A binder at this site, on a DUF1257 domain-containing protein from Leptolyngbyaceae, faces a mixed chemical problem. Strands, helices and loops meet here, placing greasy side chains beside polar and charged groups, and any polar group that gives up water needs a new partner.

The target: MPPRGHFSTLRTPITDPQLLILSLEQLGLTVEREGDVRGLGQTVKADVVAVLKGDYDIGWSRNADGGFDMIADLWGLSKFQNHEELIKSIYSQYKQNASLI

The starting binder, a 120-residue nanobody: EVQLAESGGGLVEPGGSLRLSCAASGRDIRYDVMGWGRQAPGKQRELVATISFNGRTHYVDSVKGRFTISRDNAKNTVYLQMNSLKPEDTAVYYCNAWGFDIETGLVNSWGQGTQVTVSS

Structure prediction before any mutation:
């Protein structure tokens, strides 16, 4: 029986999708809009996708409150130590960009 | 910063039950993705169960139908009810939280673990 991924949704303080995209691009990440987020054995749709080199991506989708939720196979990502640091870097870059405007 | 404290582990016979608790402090976990992982000797830590802020749950196939994750946001606590325990369930069980901290952004936190031993 093939293993299946478990996508989790995590509320974030991100509110500006253009700043998010800029931040991802500044970190050298490939960005897709309205794309697929890869996880173990399945995908889900998100408004903004950071396409990572491994088998796991990170997505963000607008929530009912107007902000963005992060969508990912968090347990799959957590198996790779550098992905946790990458997620922290994305948030830090976003905050830095938001403070300049 | 969230602090996670597991309890409720112990020695149990096959077929028995245990209820693990994970008390969180230092942050309100209402919007976190909470979970349980486990690590048997000589093996990598594996997912057991997760619960999202909206109550959606997921389980690894080996525990589905036997284990139940739940949360009580008023007590800032997550539970794992483990029924029909098997020797294969013997491991250290760790509570896990993914959430946002105001200082550092997205944080993946683990507790210190509680030992569950199922002996025949």
């Amino acid at each position: 029986m093939p293993p299946r991924g478990h996508f989790s949704t995590l509320r974030t303080p991100i509110t500006d999708p253009q700043l998010l995209i800029l931040s991802l691009e500044q970190l050298g990440l490939t960005v897709e809009r309205e794309g697929d987020v890869r996880g173990l054995g399945q995908t889900v749709k998100a408004d903004v996708v950071a396409v990572l080199k491994g088998d796991y991506d990170i997505g963000w989708s607008r929530n009912a409150d107007g902000g963005f939720d992060m969508i990912a196979d968090l347990w799959g990502l957590s198996k790779f130590q550098n992905h946790e640091e990458l997620i922290k870097s994305i948030y830090s870059q976003y905050k830095q960009n938001a403070s300049l405007i | 910063e969230v602090q996670l404290a597991e309890s409720g582990g112990g020695l149990v016979e096959p077929g028995g039950s245990l209820r693990l608790s994970c008390a969180a402090s230092g942050r309100d976990i209402r919007y976190d993705v909470m979970g349980w992982g486990r690590q048997a000797p000589g093996k990598q830590r594996e997912l057991v169960a997760t619960i999202s802020f909206n109550g959606r749950t997921h389980y690894v196939d080996s525990v589905k139908g036997r284990f139940t994750i739940s949360r009580d946001n008023a007590k800032n606590t997550v539970y794992l009810q483990m029924n029909s325990l098997k020797p294969e369930d013997t491991a250290v069980y760790y509570c896990n939280a993914w959430g946002f901290d105001i200082e550092t952004g997205l944080v993946n936190s683990w507790g210190q673990g509680t030992q569950v031993t199922v002996s025949s």

All structures and outcomes here are computed, not measured. Numbering runs sequentially along each chain, not by an antibody scheme. Each trial edits the best design so far, the template, and is judged against it. The first template is the starting nanobody, which the model cannot place reliably on the target.

## Trial 1: Tyr59Phe + Asn108Leu

Tyr59 lies in CDR2 and Asn108 in CDR3, neither with assignable contacts. The pair is predicted to leave affinity about unchanged. Phe59 grazes target His6 and Trp75, and Leu108 grazes target Glu84, apparently too lightly to matter. Neither edit is kept.

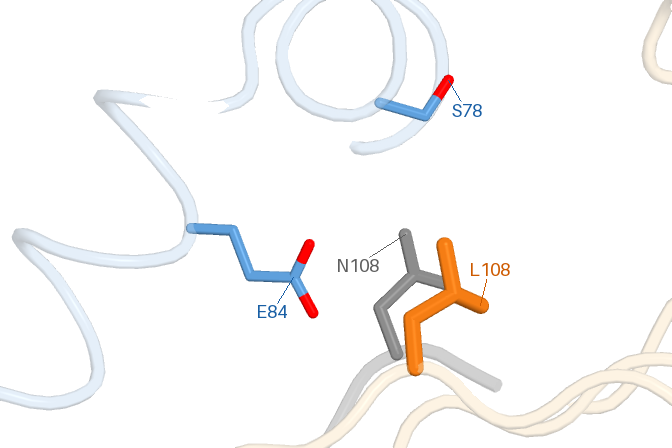
Asn108Leu near target Ser78 and Glu84, with the old side chain gray, the new one orange and target residues blue. Each close-up shows one of several predicted models, with close polar atoms joined by dashes; the discussion ignores those that don't recur across predictions.

## Trial 2: Asp32Gln

This edit removes a negative charge from CDR1, at a residue with no established partner. With Asp32Gln, predicted affinity falls. The binder's placement remains uncertain, so contacts cannot explain the loss.

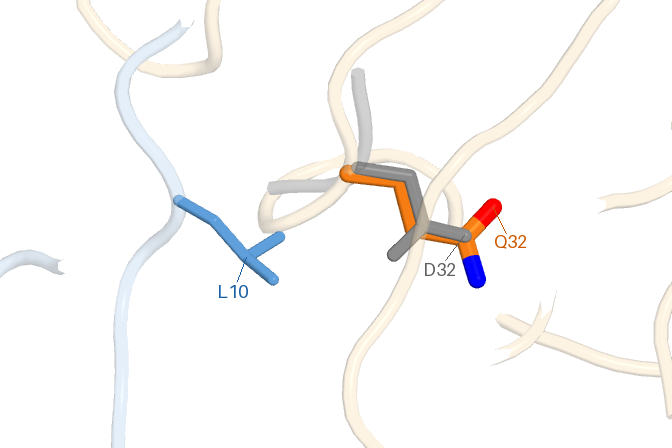
Asp32Gln with target Leu10.

## Trial 3: Ser52Asp

Ser52, in CDR2, also has no established partner. The computed effect of Ser52Asp on binding is a large improvement. The binder now has a credible placement, with Asp52 hydrogen-bonded to the backbone of target Thr9. A carboxylate is a good acceptor for a backbone NH, and this one probably anchors CDR2 against the strand. This design becomes the template.

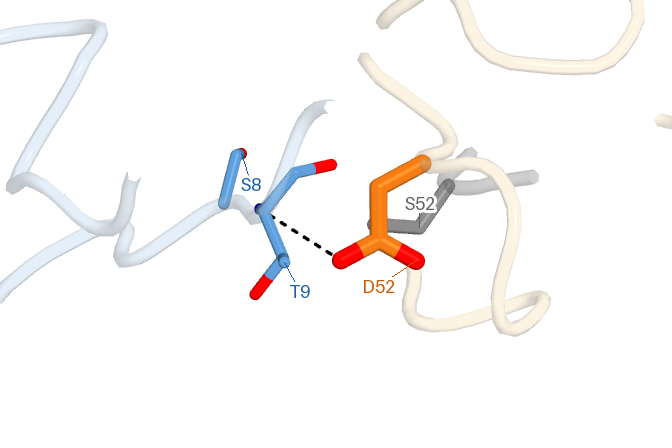
Ser52Asp beside target Ser8 and Thr9.

## Trial 4: His58Thr

His58, in CDR2, rests against target His6 and Trp75 and hydrogen-bonds to the backbone of target Phe7. The prediction flags His58Thr as a loss of affinity. Thr58 retains only the His6 contact, and binder Thr50 loses its hydrogen bond to Trp75. Threonine seems too short to span strand and tryptophan, so His58 stays.

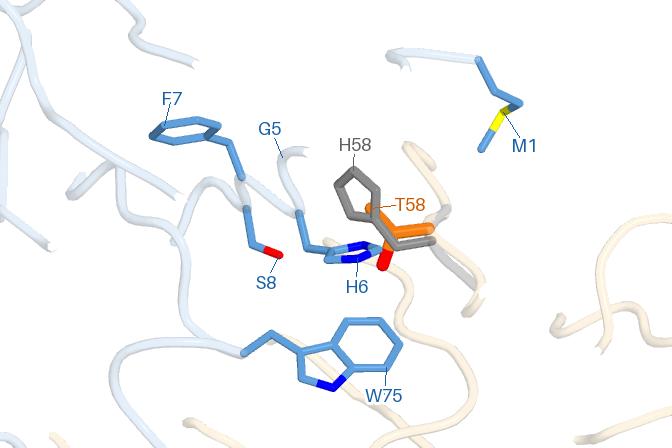
His58Thr with target His6, Phe7, Trp75 and nearby residues.

## Trial 5: Tyr31Glu + Leu106Val

Tyr31, in CDR1, lies against target Arg11, and Leu106, in CDR3, against target Ile87. Together the edits compromise predicted affinity. Glu31 only brushes target Leu10 and Arg11, forming no salt bridge, while Val106 meets target Leu10, Met70 and Ile87. Binder Trp110 gains contact with target Trp75, but Thr50 loses it, and the Asp52 backbone bond disappears. That disruption may be the cost, though neither edit can be blamed alone.

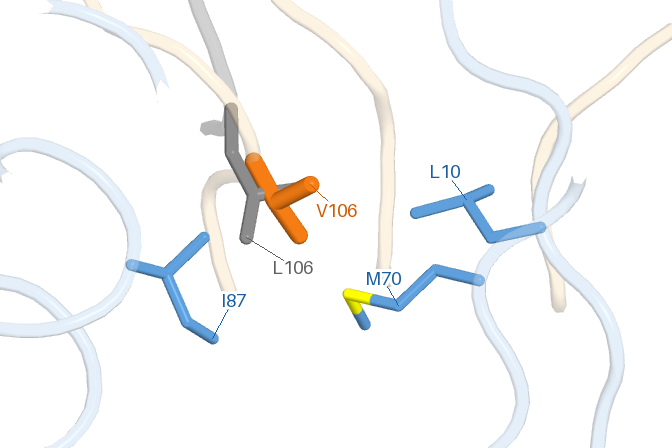
Leu106Val among target Leu10, Met70 and Ile87.

## Trial 6: Thr50Ser + Leu106Ile

Thr50, in CDR2, both touches and hydrogen-bonds to target Trp75, and Leu106 contacts target Ile87. With this pair, computed affinity stays about where it was. Ser50 keeps the contact without the bond, and Ile106 merely skims target Lys88. Binder Val60, Trp98 and Phe100 also shed contacts. The contacts do not explain this tolerance, but the Thr50 bond looks dispensable. The template stands.

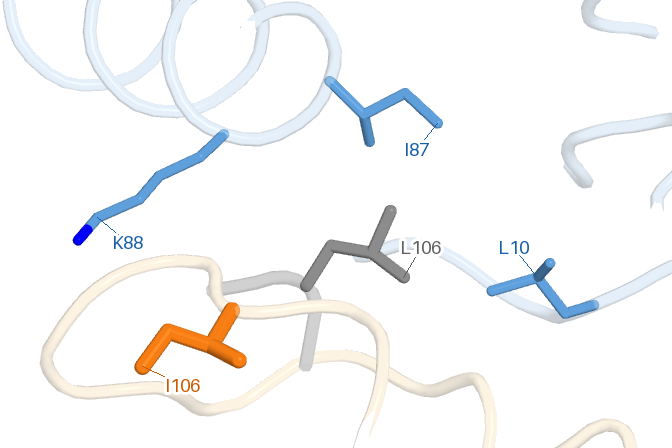
Leu106Ile near target Leu10, Ile87 and Lys88.

## Trial 7: Tyr31Met

Tyr31 again starts against target Arg11. The effect of Tyr31Met on predicted binding is a reduction. Met31 still contacts Arg11, and binder Leu106 gains target Leu10 and Met70, but CDR2 loses the Thr50 and His58 hydrogen bonds and the Phe53 contact with Leu10. A flat ring may sit against arginine better than a flexible chain does, helping to seat the binder. Tyr31 stays.

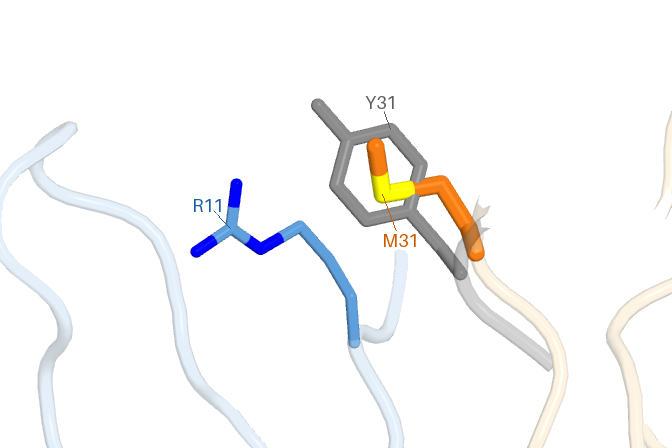
Tyr31Met beside target Arg11.

## Trial 8: Asp52Leu

Asp52 holds the backbone of target Thr9. The model flags Asp52Leu for a large loss of affinity. No reliable placement survives. Leucine has roughly the shape of aspartate but cannot hydrogen-bond through its side chain, suggesting that shape alone is insufficient here.

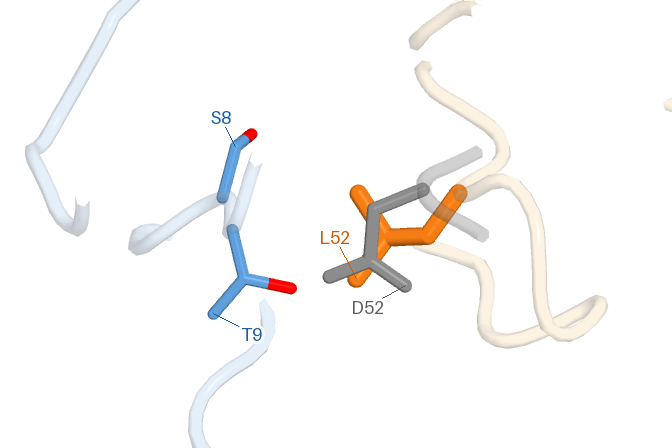
Asp52Leu with target Ser8 and Thr9.

## Trial 9: Asp52Thr + Tyr59Ile

Asp52 bonds to the backbone of target Thr9, while Tyr59 only grazes target His6 and Trp75. These edits severely compromise predicted affinity, and the binder's position is again unresolved. Ile59 may contribute, but the original serine also gave no settled complex, so a hydroxyl at 52 is probably a poor substitute for the carboxylate.

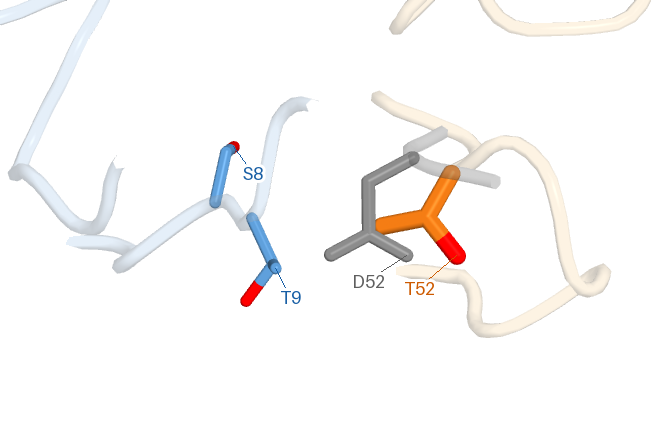
Asp52Thr next to target Ser8 and Thr9.

## Trial 10: His58Trp + Asn108Arg

His58 engages target His6, Trp75 and the Phe7 backbone, and Asn108 touches and hydrogen-bonds to target Glu84. With both edits, predicted affinity falls steeply. Arg108 forms a salt bridge with Glu84, but Trp58 keeps only His6. Binder Thr50 loses its bond to Trp75, and Val60 its contact there. The resemblance to His58Thr suggests that histidine fits particularly well, although the arginine's share is unknown.

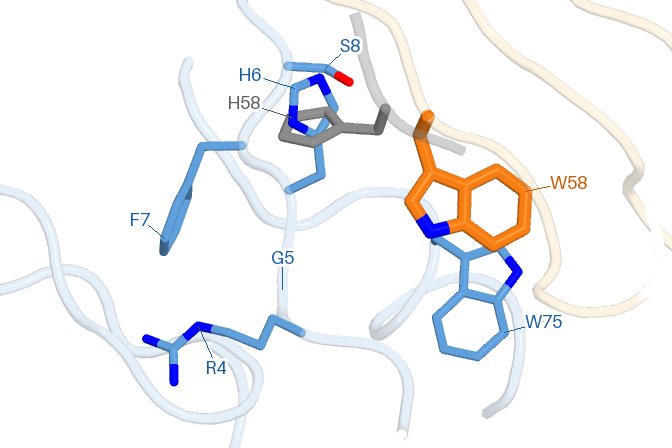
His58Trp with target His6, Phe7, Trp75 and their neighbours.

## Trial 11: Arg56Glu + Gly99Phe

Arg56, in CDR2, lightly touches target Phe7, and Gly99, in CDR3, just reaches target Leu10. The predicted effect on binding is an improvement. Both new residues remain marginal contacts, and the changes lie elsewhere. Binder Phe100 gains target Met70 and Ile87, and the Ile102 backbone bonds to target Tyr91, while Phe53 loses Leu10. Replacing glycine could steady CDR3, but the charge reversal may matter too. Both edits enter the template.

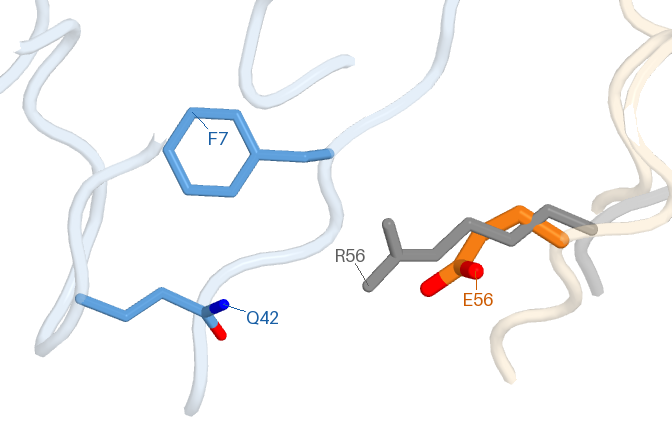
Arg56Glu near target Phe7 and Gln42.

## Trial 12: Phe53Leu + Phe100Val

Phe53, in CDR2, contacts target Thr9 and Asp69. Phe100, in CDR3, spreads across target Leu10, Thr12, Pro13, Met70, Ile87 and Tyr91. The model marks this pair as a gain in affinity.

Leu53 lies along target Thr9, Leu10 and Arg11, bonding backbone to backbone with Thr9, and binder Tyr31 now does likewise with Arg11. Val100 keeps the old partners except Met70 and Ile87. Binder Ile102 trades its bond to Tyr91 for packing, and Glu103 loses a backbone bond to target Lys95. The smaller side chains probably let the main chains approach, though their contributions cannot be separated. Both are carried forward.

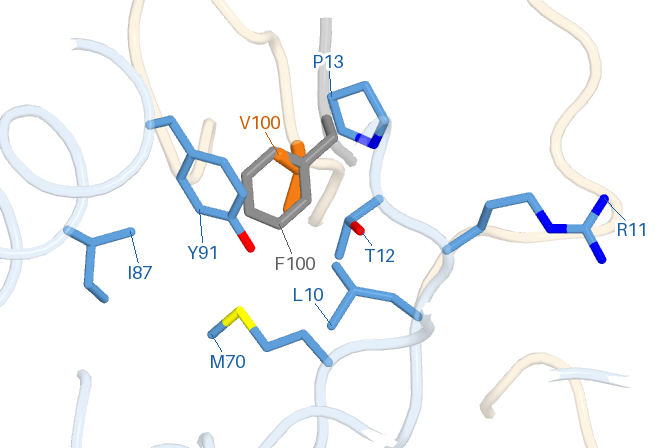
Phe100Val amid target Leu10, Thr12, Pro13, Tyr91 and adjacent residues.

## Trial 13: Asp52Glu

Asp52 now nestles against target Ser8 and Thr9, still bonded to the Thr9 backbone. Asp52Glu weakens predicted affinity. Glu52 preserves that bond and adds one to Ser8, and CDR3 gains some packing. However, binder Tyr31 loses its backbone bond to target Arg11, Val33 leaves target Leu74, and Thr50 loses its bond to target Trp75. The extra methylene seems to nudge the binder out of position, so Asp52 stays.

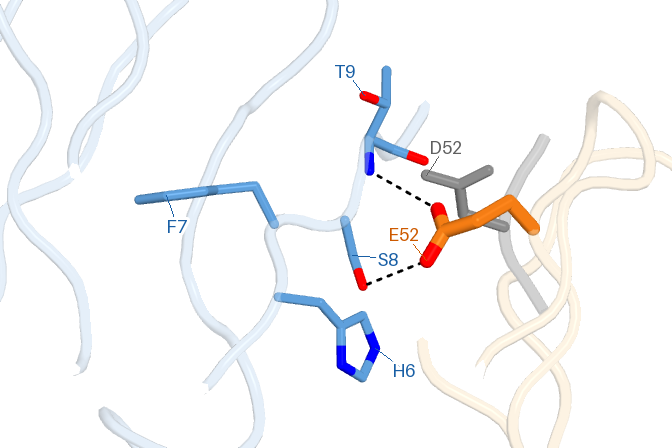
Asp52Glu along the target segment from His6 to Thr9.

## Trial 14: Asp52His + Thr104Glu

Asp52 sits on target Ser8 and Thr9, and Thr104, in CDR3, skims target Lys88. With these edits, computed affinity drops sharply. Glu104 makes a salt bridge with Lys88, but His52 touches only Ser8, without the Thr9 bond. Binder Tyr31 loses its backbone pairing, and Val33 parts from target Ser8 and Leu74. Given the other substitutions at 52, histidine is the likelier cause.

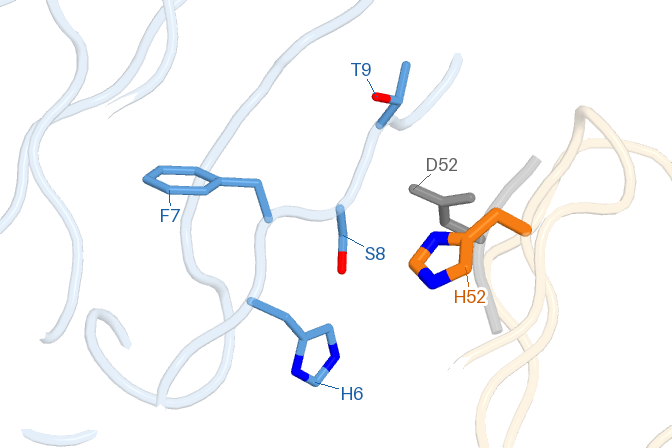
Asp52His beside target His6, Phe7, Ser8 and Thr9.

## Trial 15: Thr50Phe + Val100Gly

Thr50 touches and bonds to target Trp75, while Val100 covers target Leu10, Thr12, Pro13 and Tyr91. The computed effect on binding is a large reduction. Phe50 meets Trp75 without a hydrogen bond, Gly100 only brushes target Leu10, Arg11 and Pro13, and binder Ile102 loses Tyr91. New contacts from binder His58, Leu106 and Asn108 evidently do not compensate. Glycine probably leaves a hydrophobic gap, but crowding at 50 could also contribute.

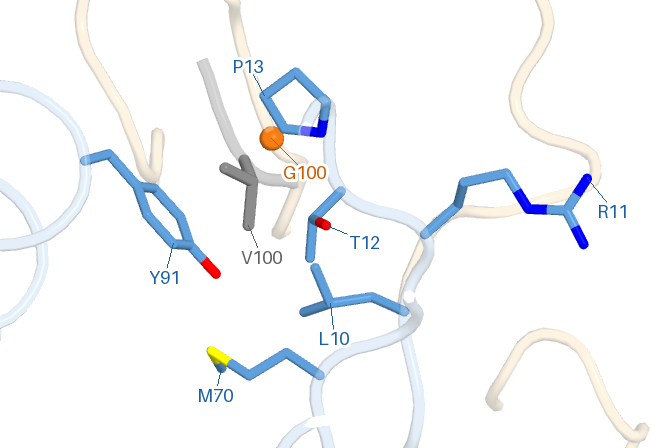
Val100Gly with target Leu10, Thr12, Pro13, Tyr91 and surrounding residues.

## Trial 16: Tyr31Phe

Tyr31 rests against target Arg11 and pairs with it backbone to backbone. The prediction registers Tyr31Phe as roughly neutral for affinity. Phe31 preserves both interactions, suggesting that the ring matters more than its hydroxyl. The template is unchanged.

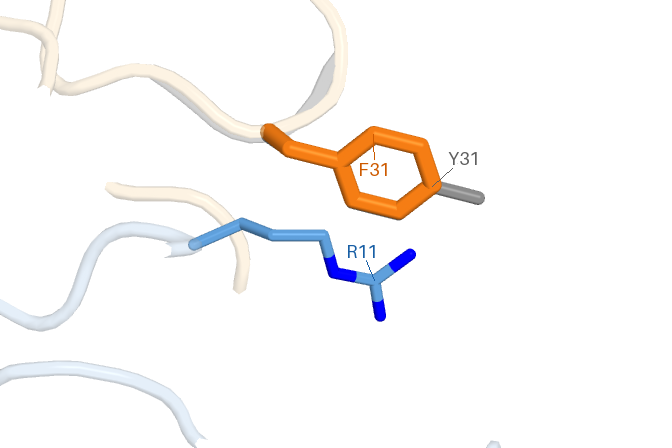
Tyr31Phe against target Arg11.

## What the predictions favor

The best design comes from trial 12 and carries Ser52Asp + Phe53Leu + Arg56Glu + Gly99Phe + Phe100Val. It has a confidently modelled interface and is predicted to bind far better than the start.

Its sequence: EVQLAESGGGLVEPGGSLRLSCAASGRDIRYDVMGWGRQAPGKQRELVATIDLNGETHYVDSVKGRFTISRDNAKNTVYLQMNSLKPEDTAVYYCNAWFVDIETGLVNSWGQGTQVTVSS

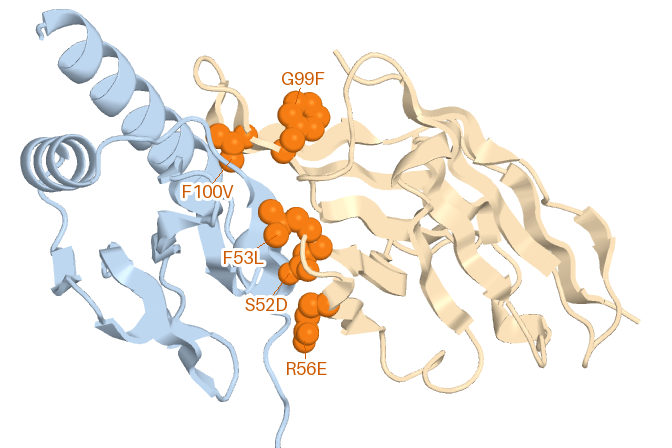
The whole final complex, with the target pale blue, the binder pale orange and side chains that differ from the start as orange spheres.

Above all, the predictions favor a binder that satisfies the backbone of the target strand from Phe7 to Arg11. The best support is for aspartate at binder position 52, a short acceptor facing target Thr9. Histidine suits 58, reaching both the Phe7 backbone and Trp75, and an aromatic ring suits 31, against Arg11. Leucine at 53 accompanies close main-chain pairing.

Around the strand, the models favor hydrophobic cover. Binder Val100 and Ile102 meet target Pro13 and Tyr91, Leu106 meets target Met70 and Ile87, and Val33 and Trp98 meet target Leu74. Framework Leu47 and a small hydroxyl-bearing residue at 50 lie against target Trp75. Binder Glu103 adds a salt bridge to target Lys95, though its worth is untested.

The predictions argue against lengthening or neutralizing Asp52, replacing His58, or removing the ring at 31, and less certainly against glycine at 100 or bulk at 50. New salt bridges to target Glu84 or Lys88 do not rescue predicted binding when the strand's hydrogen bonds are lost.